# Fitting an antibody to a DUF6953 family protein

How does an antibody grip a surface that mixes oil and charge? Burying hydrophobic side chains is favorable, but stripping water from nearby charges is costly unless they find partners. Our target, a DUF6953 family protein from an unclassified Cryobacterium, poses this problem.

Target: MADKYEIAEWLMNEVRTNGPRRSYQSRLVRAMRDKFGQEWAYKNHNGNPAIDKGVLRHFGTLKDEFILWDRSDQSWRVVTPEDLERIETRKGDLQRRKEEGARLRAAYAVHVAARTN

Starting antibody Fv: VH: DVQLQESGPSLVKPSQTLSLTCSVTGDGKTVDVASWIRKFPGNRLEYMGYVSYLGSTIYNPSLKSRISITRDTSKNQYYLDLNSVTTEDTATYYCANQSGDYWGQGTLVTVSA VL: DIVLTQSPATLSVTPGNSVSLSCRASQSVAFLVHWYQQKSHESPRLLIKAGYFLMSGIPSRFSGSGSGTDFTLSINSVETEDFGMYFCQQFLMYPRTFGGGTKLEIK

In silico complex, binder last:
Amino acid sequence: MADKYEIAEWLMNEVRTNGPRRSYQSRLVRAMRDKFGQEWAYKNHNGNPAIDKGVLRHFGTLKDEFILWDRSDQSWRVVTPEDLERIETRKGDLQRRKEEGARLRAAYAVHVAARTN
Amino acid sequence: DVQLQESGPSLVKPSQTLSLTCSVTGDGKTVDVASWIRKFPGNRLEYMGYVSYLGSTIYNPSLKSRISITRDTSKNQYYLDLNSVTTEDTATYYCANQSGDYWGQGTLVTVSA
Amino acid sequence: DIVLTQSPATLSVTPGNSVSLSCRASQSVAFLVHWYQQKSHESPRLLIKAGYFLMSGIPSRFSGSGSGTDFTLSINSVETEDFGMYFCQQFLMYPRTFGGGTKLEIK
Repeated sequence: MADKYEIAEWLMNEVRTNGPRRSYQSRLVRAMRDKFGQEWAYKNHNGNPAIDKGVLRHFGTLKDEFILWDRSDQSWRVVTPEDLERIETRKGDLQRRKEEGARLRAAYAVHVAARTN
Repeated sequence: DVQLQESGPSLVKPSQTLSLTCSVTGDGKTVDVASWIRKFPGNRLEYMGYVSYLGSTIYNPSLKSRISITRDTSKNQYYLDLNSVTTEDTATYYCANQSGDYWGQGTLVTVSA
Repeated sequence: DIVLTQSPATLSVTPGNSVSLSCRASQSVAFLVHWYQQKSHESPRLLIKAGYFLMSGIPSRFSGSGSGTDFTLSINSVETEDFGMYFCQQFLMYPRTFGGGTKLEIK
């Protein structure tokens, strides 16, 4: 009998096998239900089938920077090289902003210390 | 910087449990996922498994009946237990973060009668 | 499991020459391969992330290429500190798997 960890791993491998193509949550629910049984799907607020919350929580911990979630269509996919280039550029910009801020805070601290003397 | 360090016995007898600890230290950064990897004599690497920040685990199927990877967030430590070892489990054992950019120095464990 | 086959097993090179190391996967792993270097008595060191992203602090003479099933690590003008073992790892599918390695040695 499968447990939530086994199911989460299986779902993640399904997403990863589909590569950059979108894996919609609705299709994953059906595939999971067909493979492991209906007890792993519940009805959400709108009455639609959804993945067991425990399964989905563990599925979320298997996601890394190479799996993207699209909230608007509720799908997962593997990043493309273009996605990764964008992600890595954004990290570099954020790091540069952090370093600039640290320099400004240090300069201000020196300025304040000089005035109190 | 983050540092990882493996610790535990260097000699274990066949049929016993191999138990190792990965300790994480550094200047305020935390490792939120730990992987265990081993290198056999002859330079073959095997990914053993990992434990996530929520305690979820993924194990190599070849080890699934014998392996347990756990964490103690209060100590910032991660543990490997490998049950029922044989001489074929002799290897250098490493812990690493999930992205693979931080590795411990490795610890050689010999399984011998 | 996805099997990674690295070739050649040993590569002898005179410093200053360029080399290419091959990693072939048993099925497509998209571009999701890491390259590691491991010198004697050291831990593995991540060189190339996700096929071609050079890690910080790694010399620009290292580069990665390929996708699908065929991946290459290239070292332009090999230096004496480059000798050691090189491993590829796929991380598309669980469990992650490593290649058997290529030993780069002085000719």

All structures and binding outcomes here are computed, reflecting a model's assessment of the interface rather than a measurement.

Antibody residues are labelled heavy or light, and all others belong to the target. Numbering runs sequentially along each chain. Each mutant is compared with the parent sequence, the best design so far.

## 1. Heavy 53 and 58, light 92

Q: Heavy Tyr53 lacks a steady contact, heavy Ile58 touches Glu9 and Leu62, and light Leu92 meets Arg16 and Val78. What follows heavy p.Tyr53Phe/p.Ile58Leu with light p.Leu92Arg?

A: Predicted affinity decreases sharply, and no reliable pose emerges. Light Arg92 might repel Arg16, though the swaps cannot be judged separately.

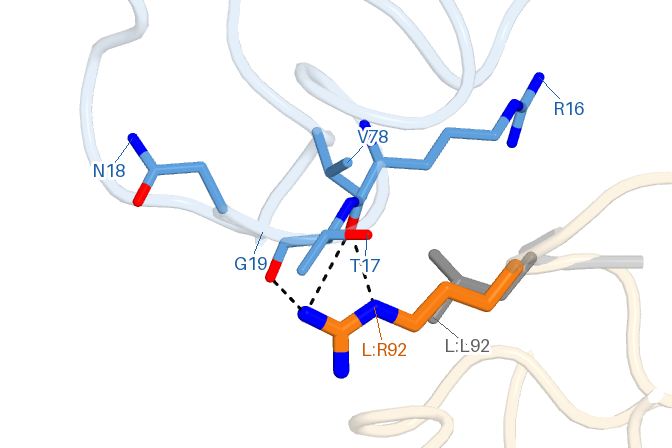
Light p.Leu92Arg near Arg16 and Val78, with the old side chain gray, the new one orange and target residues blue. Only one of the repeated predictions is pictured each time, with dashes for its possible hydrogen bonds; the discussion ignores those that don't recur across predictions.

## 2. Heavy 99, light 93

Q: Heavy Ser99 has no regular partner, while light Met93 rests against Asn13, Arg16 and Thr17. What about heavy p.Ser99Lys with light p.Met93Phe?

A: This mutant is predicted to bind worse. Heavy Lys99 finds no partner, and light Phe93 loses Asn13. Light Tyr94 releases Met12 and Leu62, and light Arg96 loses its salt bridge to Asp64, suggesting an indirect cost.

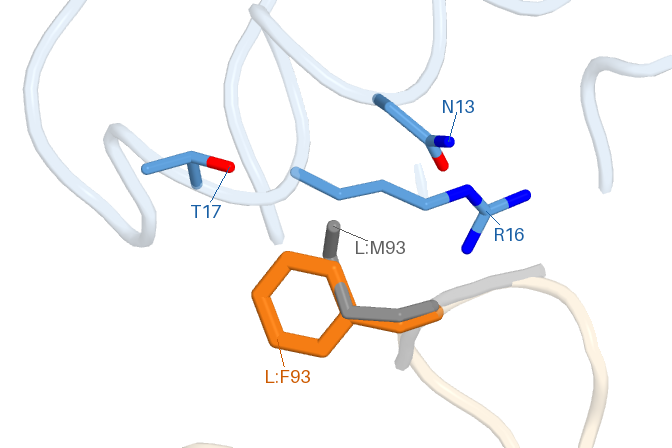
Light p.Met93Phe beside Asn13, Arg16 and Thr17.

## 3. Heavy 54 and 58, light 30

Q: Heavy Leu54 touches Arg57 and Thr61, heavy Ile58 touches Glu9 and Leu62, and light Ala30 sits free. How does heavy p.Leu54Lys/p.Ile58Arg with light p.Ala30Leu fare?

A: The modelled interaction gets stronger, making this the parent sequence. Heavy Arg58 forms a salt bridge with Glu9, and light Leu30 reaches Val78 and Tyr108. Charge pairing and added hydrophobic contact plausibly outweigh the packing that heavy Lys54 gives up.

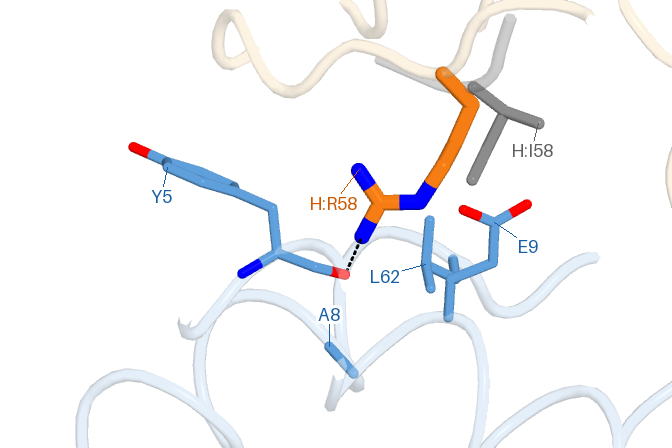
Heavy p.Ile58Arg near Glu9 and Leu62, with the old binder overlaid on the new pose.

## 4. Light 31 and 53

Q: Light Phe31 covers Val79, Thr80, Pro81, Leu84, Leu104 and Tyr108. Light Phe53's neighbors include Leu84, Glu85 and Glu88. What does light p.Phe31Ser/p.Phe53Leu do?

A: Predicted binding is much worse, and the antibody cannot be placed with confidence. A small, polar serine is probably a poor cover for the largely hydrophobic patch around Pro81, although both rings are removed together.

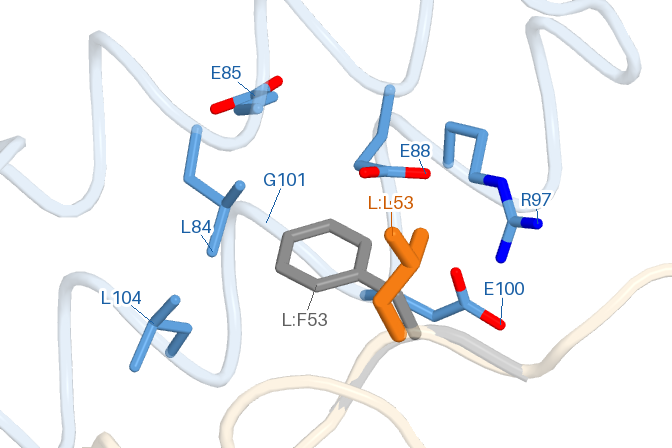
Light p.Phe53Leu near Leu84, Glu85 and Glu88, overlaid on the earlier pose.

## 5. Heavy 50, light 32

Q: Heavy Tyr50 grazes Leu62, and light Leu32 brushes Val78. What comes of heavy p.Tyr50Gly with light p.Leu32Arg?

A: The modelled interaction gets far weaker, leaving no dependable pose. Such slight contacts do not explain this. Glycine may undermine loop support, or arginine may bring charge into a nonpolar spot.

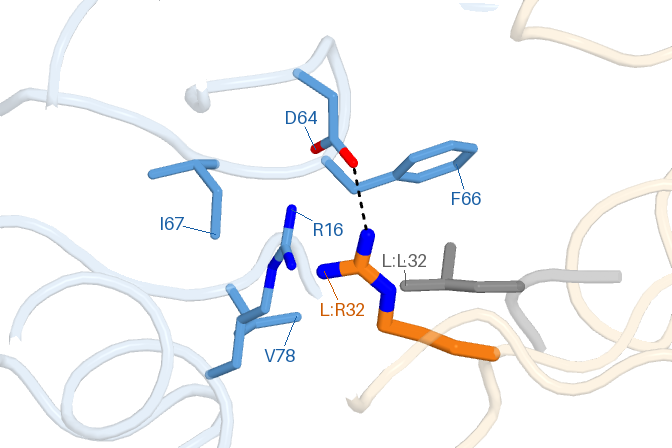
Light p.Leu32Arg near Arg16, Phe66 and Val78.

## 6. Heavy 99, light 28 and 31

Q: Heavy Ser99 skims Glu65, light Ser28 hydrogen-bonds to His111, and light Phe31 covers the Pro81 patch. What happens with heavy p.Ser99Asn and light p.Ser28Tyr/p.Phe31Ala?

A: Predicted affinity decreases steeply. Heavy Asn99 still skims Glu65, but light Tyr28 and light Ala31 make no lasting contact. Losing both the hydrogen bond and the ring's packing is the likely cost.

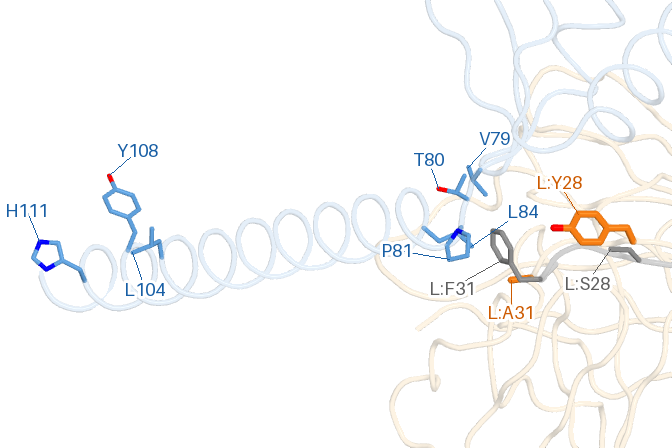
Light p.Ser28Tyr/p.Phe31Ala with Pro81, Leu84, Tyr108 and His111.

## 7. Light 30 and 31

Q: Light Leu30 lies against Val78 and Tyr108, beside light Phe31 on the Pro81 patch. How does light p.Leu30Tyr/p.Phe31Met compare?

A: It is predicted to bind worse. In a shifted pose, light Tyr30 touches Gly19, Pro20 and Val78 and hydrogen-bonds to the Val79 backbone. Light Met31 retains only Thr80 and Pro81, suggesting that a flexible chain covers this surface less well than a ring.

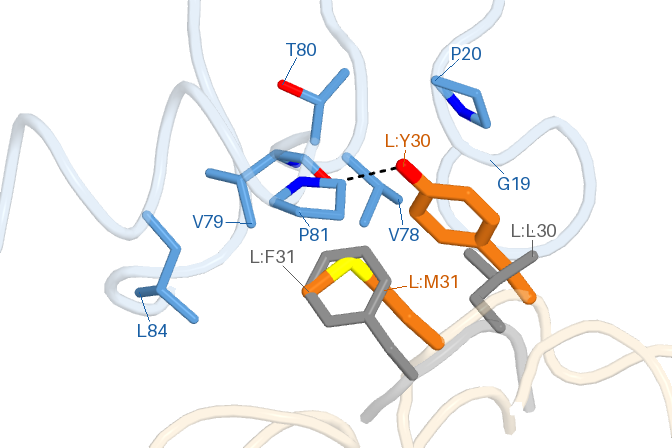
Light p.Leu30Tyr/p.Phe31Met near Pro20, Val78 and Pro81.

## 8. Light 53 and 54

Q: Light Phe53 spans a surface including Leu84, Glu88 and Leu104, while light Leu54's backbone hydrogen-bonds to Arg97 and Glu100. What about light p.Phe53Tyr/p.Leu54Gln?

A: The modelled interaction gets weaker. The antibody moves, light Tyr53 keeps only Glu88, and light Gln54 disengages. The added polarity may change how this loop sits.

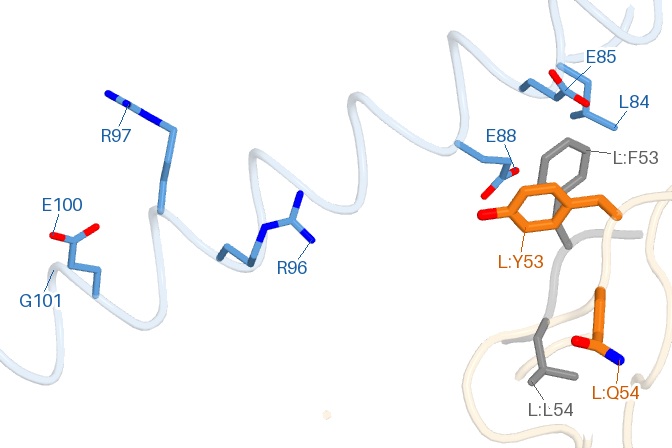
Light p.Phe53Tyr/p.Leu54Gln beside Glu88, Arg97 and Glu100.

## 9. Light 53 and 93

Q: Light Phe53 has those same contacts, and light Met93 touches Asn13 and Arg16. Where does light p.Phe53Leu/p.Met93Trp lead?

A: Predicted affinity is about the same, so the parent sequence stays. The pose shifts, with light Leu53 just brushing Leu84 and Glu88 and light Trp93 adding Thr17. Gains and losses may cancel. This also points toward light p.Phe31Ser as the likelier problem in mutant 4.

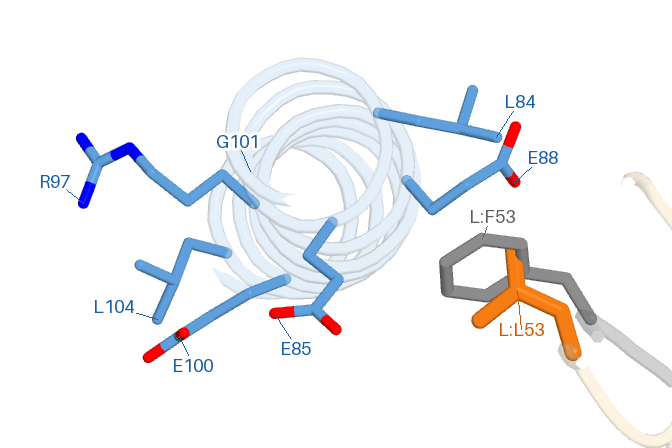
Light p.Phe53Leu with Leu84, Glu88 and Leu104.

## 10. Heavy 52, light 93

Q: Heavy Ser52 makes no persistent contact, and light Met93 meets Asn13 and Arg16. What does heavy p.Ser52Lys with light p.Met93Phe bring?

A: This mutant is predicted to bind far better and becomes the parent sequence. Heavy Lys52 hydrogen-bonds to the backbones of Thr61 and Lys63, and light Phe93 adds Thr17. The pose shifts, separating heavy Arg58 from Glu9. Lysine probably reaches carbonyls that serine cannot. Light Phe93 also appeared in mutant 2, so its own contribution is uncertain.

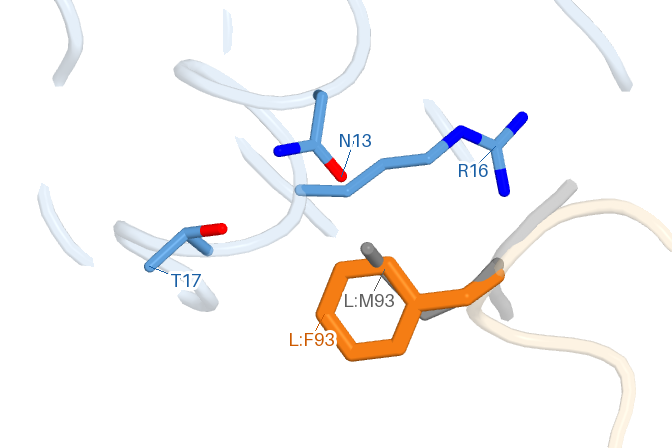
Light p.Met93Phe against Asn13, Arg16 and Thr17.

## 11. Heavy 50, light 31 and 92

Q: Heavy Tyr50 grazes Thr61 and Leu62, and light Phe31 covers the Pro81 patch. Light Leu92 touches Val78 and Arg16, hydrogen-bonding to the latter through its backbone. What follows heavy p.Tyr50Phe with light p.Phe31Gly/p.Leu92Asp?

A: Predicted affinity decreases greatly, with no trustworthy pose. Aspartate could in principle pair with Arg16, but the lost hydrophobic surface probably matters more.

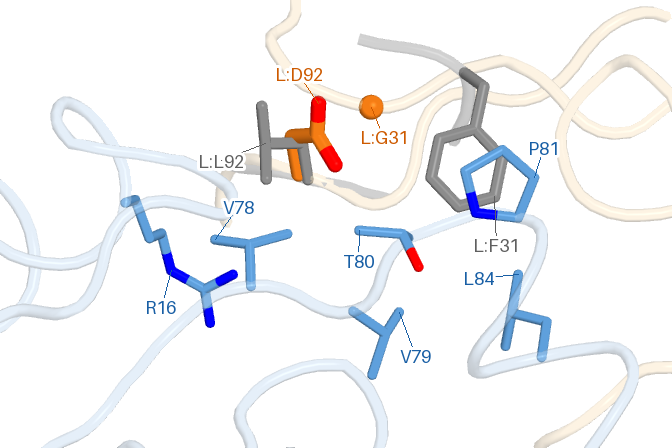
Light p.Phe31Gly/p.Leu92Asp near Arg16, Val78 and Pro81.

## 12. Heavy 50, light 31 and 93

Q: Heavy Tyr50 and light Phe31 sit as before, and light Phe93 meets Asn13, Arg16 and Thr17. How does heavy p.Tyr50Phe with light p.Phe31Ile/p.Phe93Leu fare?

A: The modelled interaction gets much weaker. In the altered pose, heavy Phe50 disengages, light Ile31 holds only Pro81, and light Leu93 loses Arg16. Hydrophobicity alone seems insufficient without the matching shape.

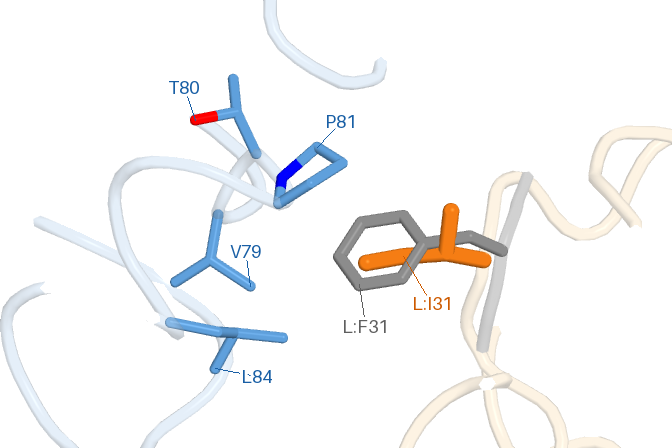
Light p.Phe31Ile beside Val79, Thr80, Pro81 and Leu84.

## 13. Heavy 99, light 91

Q: Heavy Ser99 lacks a steady partner, and light Phe91 leans on Phe66. What comes of heavy p.Ser99Lys with light p.Phe91Val?

A: Predicted affinity increases, and both swaps enter the parent sequence. Light Val91 keeps Phe66, while light Arg96 gains salt bridges to Asp64 and Glu65. Heavy Lys99 approaches the target's like-charged Lys91, which does not explain a gain. Perhaps the smaller valine lets light Arg96 settle, but neither swap is tested alone.

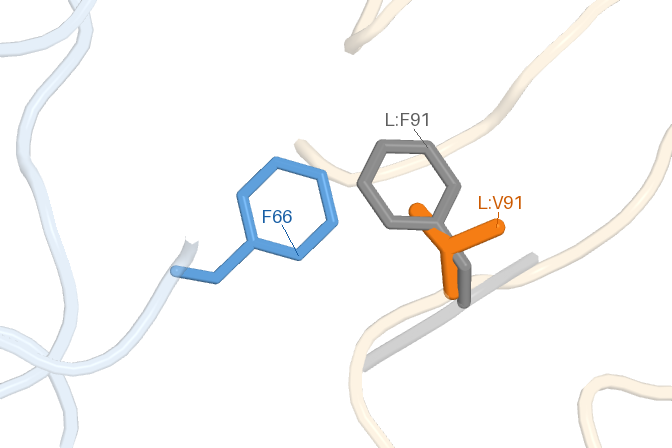
Light p.Phe91Val next to Phe66.

## 14. Heavy 98, light 34

Q: Heavy Gln98 just reaches Asp64, and light His34 skims Phe66. What about heavy p.Gln98Tyr with light p.His34Phe?

A: The modelled interaction hardly changes, and neither swap is kept. Heavy Tyr98 still only grazes Asp64. Light Phe34 and light Ala50 settle against Phe66, perhaps offset by light Lys49's lost packing with Glu88.

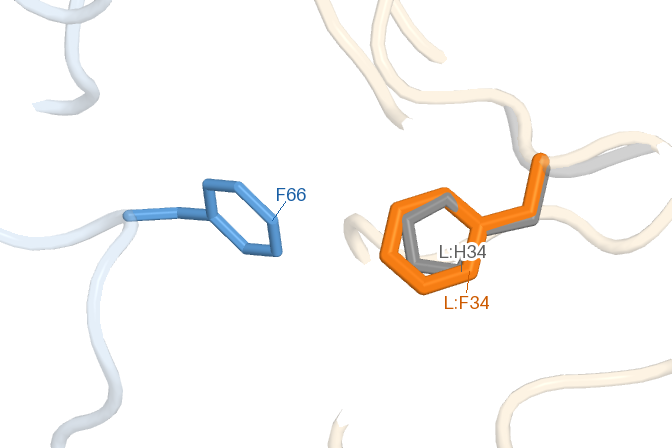
Light p.His34Phe beside Phe66, with the old binder overlaid on the new pose.

## 15. Heavy 98, light 52 and 53

Q: Heavy Gln98 brushes Asp64, light Tyr52 touches Pro81, and light Phe53 meets Leu84 and Glu85. What does heavy p.Gln98Asn with light p.Tyr52Phe/p.Phe53Leu do?

A: Predicted affinity holds roughly level, and the parent sequence remains. Heavy Asn98 loses contact. Light Phe52 picks up Glu85 as light Leu53 releases it, possibly an even trade.

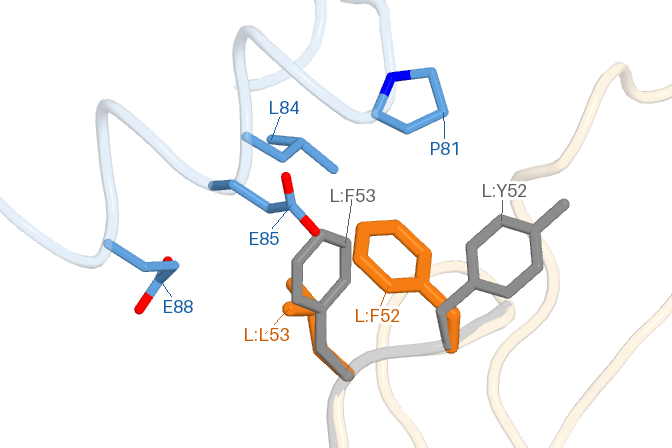
Light p.Tyr52Phe/p.Phe53Leu near Pro81, Leu84 and Glu85.

## What this target wants

Mutant 13 is the best design, predicted to bind far better than the start. It carries heavy p.Ser52Lys/p.Leu54Lys/p.Ile58Arg/p.Ser99Lys and light p.Ala30Leu/p.Phe91Val/p.Met93Phe.

Final sequence: VH: DVQLQESGPSLVKPSQTLSLTCSVTGDGKTVDVASWIRKFPGNRLEYMGYVKYKGSTRYNPSLKSRISITRDTSKNQYYLDLNSVTTEDTATYYCANQKGDYWGQGTLVTVSA VL: DIVLTQSPATLSVTPGNSVSLSCRASQSVLFLVHWYQQKSHESPRLLIKAGYFLMSGIPSRFSGSGSGTDFTLSINSVETEDFGMYFCQQVLFYPRTFGGGTKLEIK

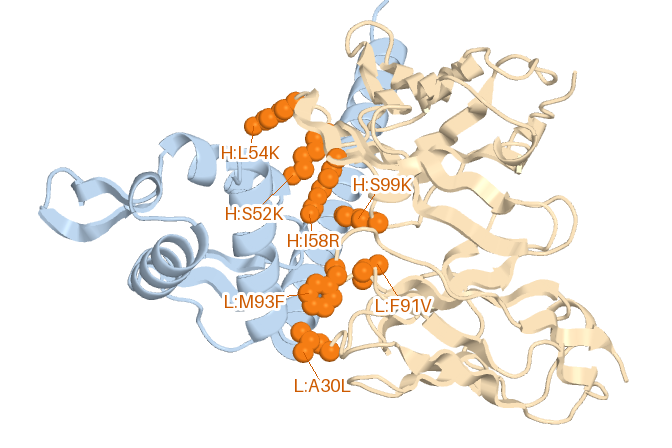
The final complex, with the target pale blue, the binder pale orange and side chains changed from the start as orange spheres.

The predictions favor long, positive side chains facing acids or backbone carbonyls. In the confidently modelled final interface, heavy Lys52 reaches the Thr61 and Lys63 backbones, heavy Arg58 again pairs with Glu9, light Arg96 with Asp64 and Glu65, and light Lys49 with Glu88.

They also favor hydrophobic cover from the light chain: light Phe31 across the Pro81 patch, light Leu30 and light Leu92 at Val78, light Leu32 and light Val91 at Phe66, and light Phe93 along Arg16 and Thr17. Light 53 can tolerate leucine in some combinations.

The predictions argue against replacing light Phe31 or heavy Tyr50, and against charges at light 32 or 92. Every mutant with such a swap is predicted to bind worse, though each carries other swaps too. The most repeated warning concerns light Phe31, where no substitute tried is seen to match the flat ring's coverage.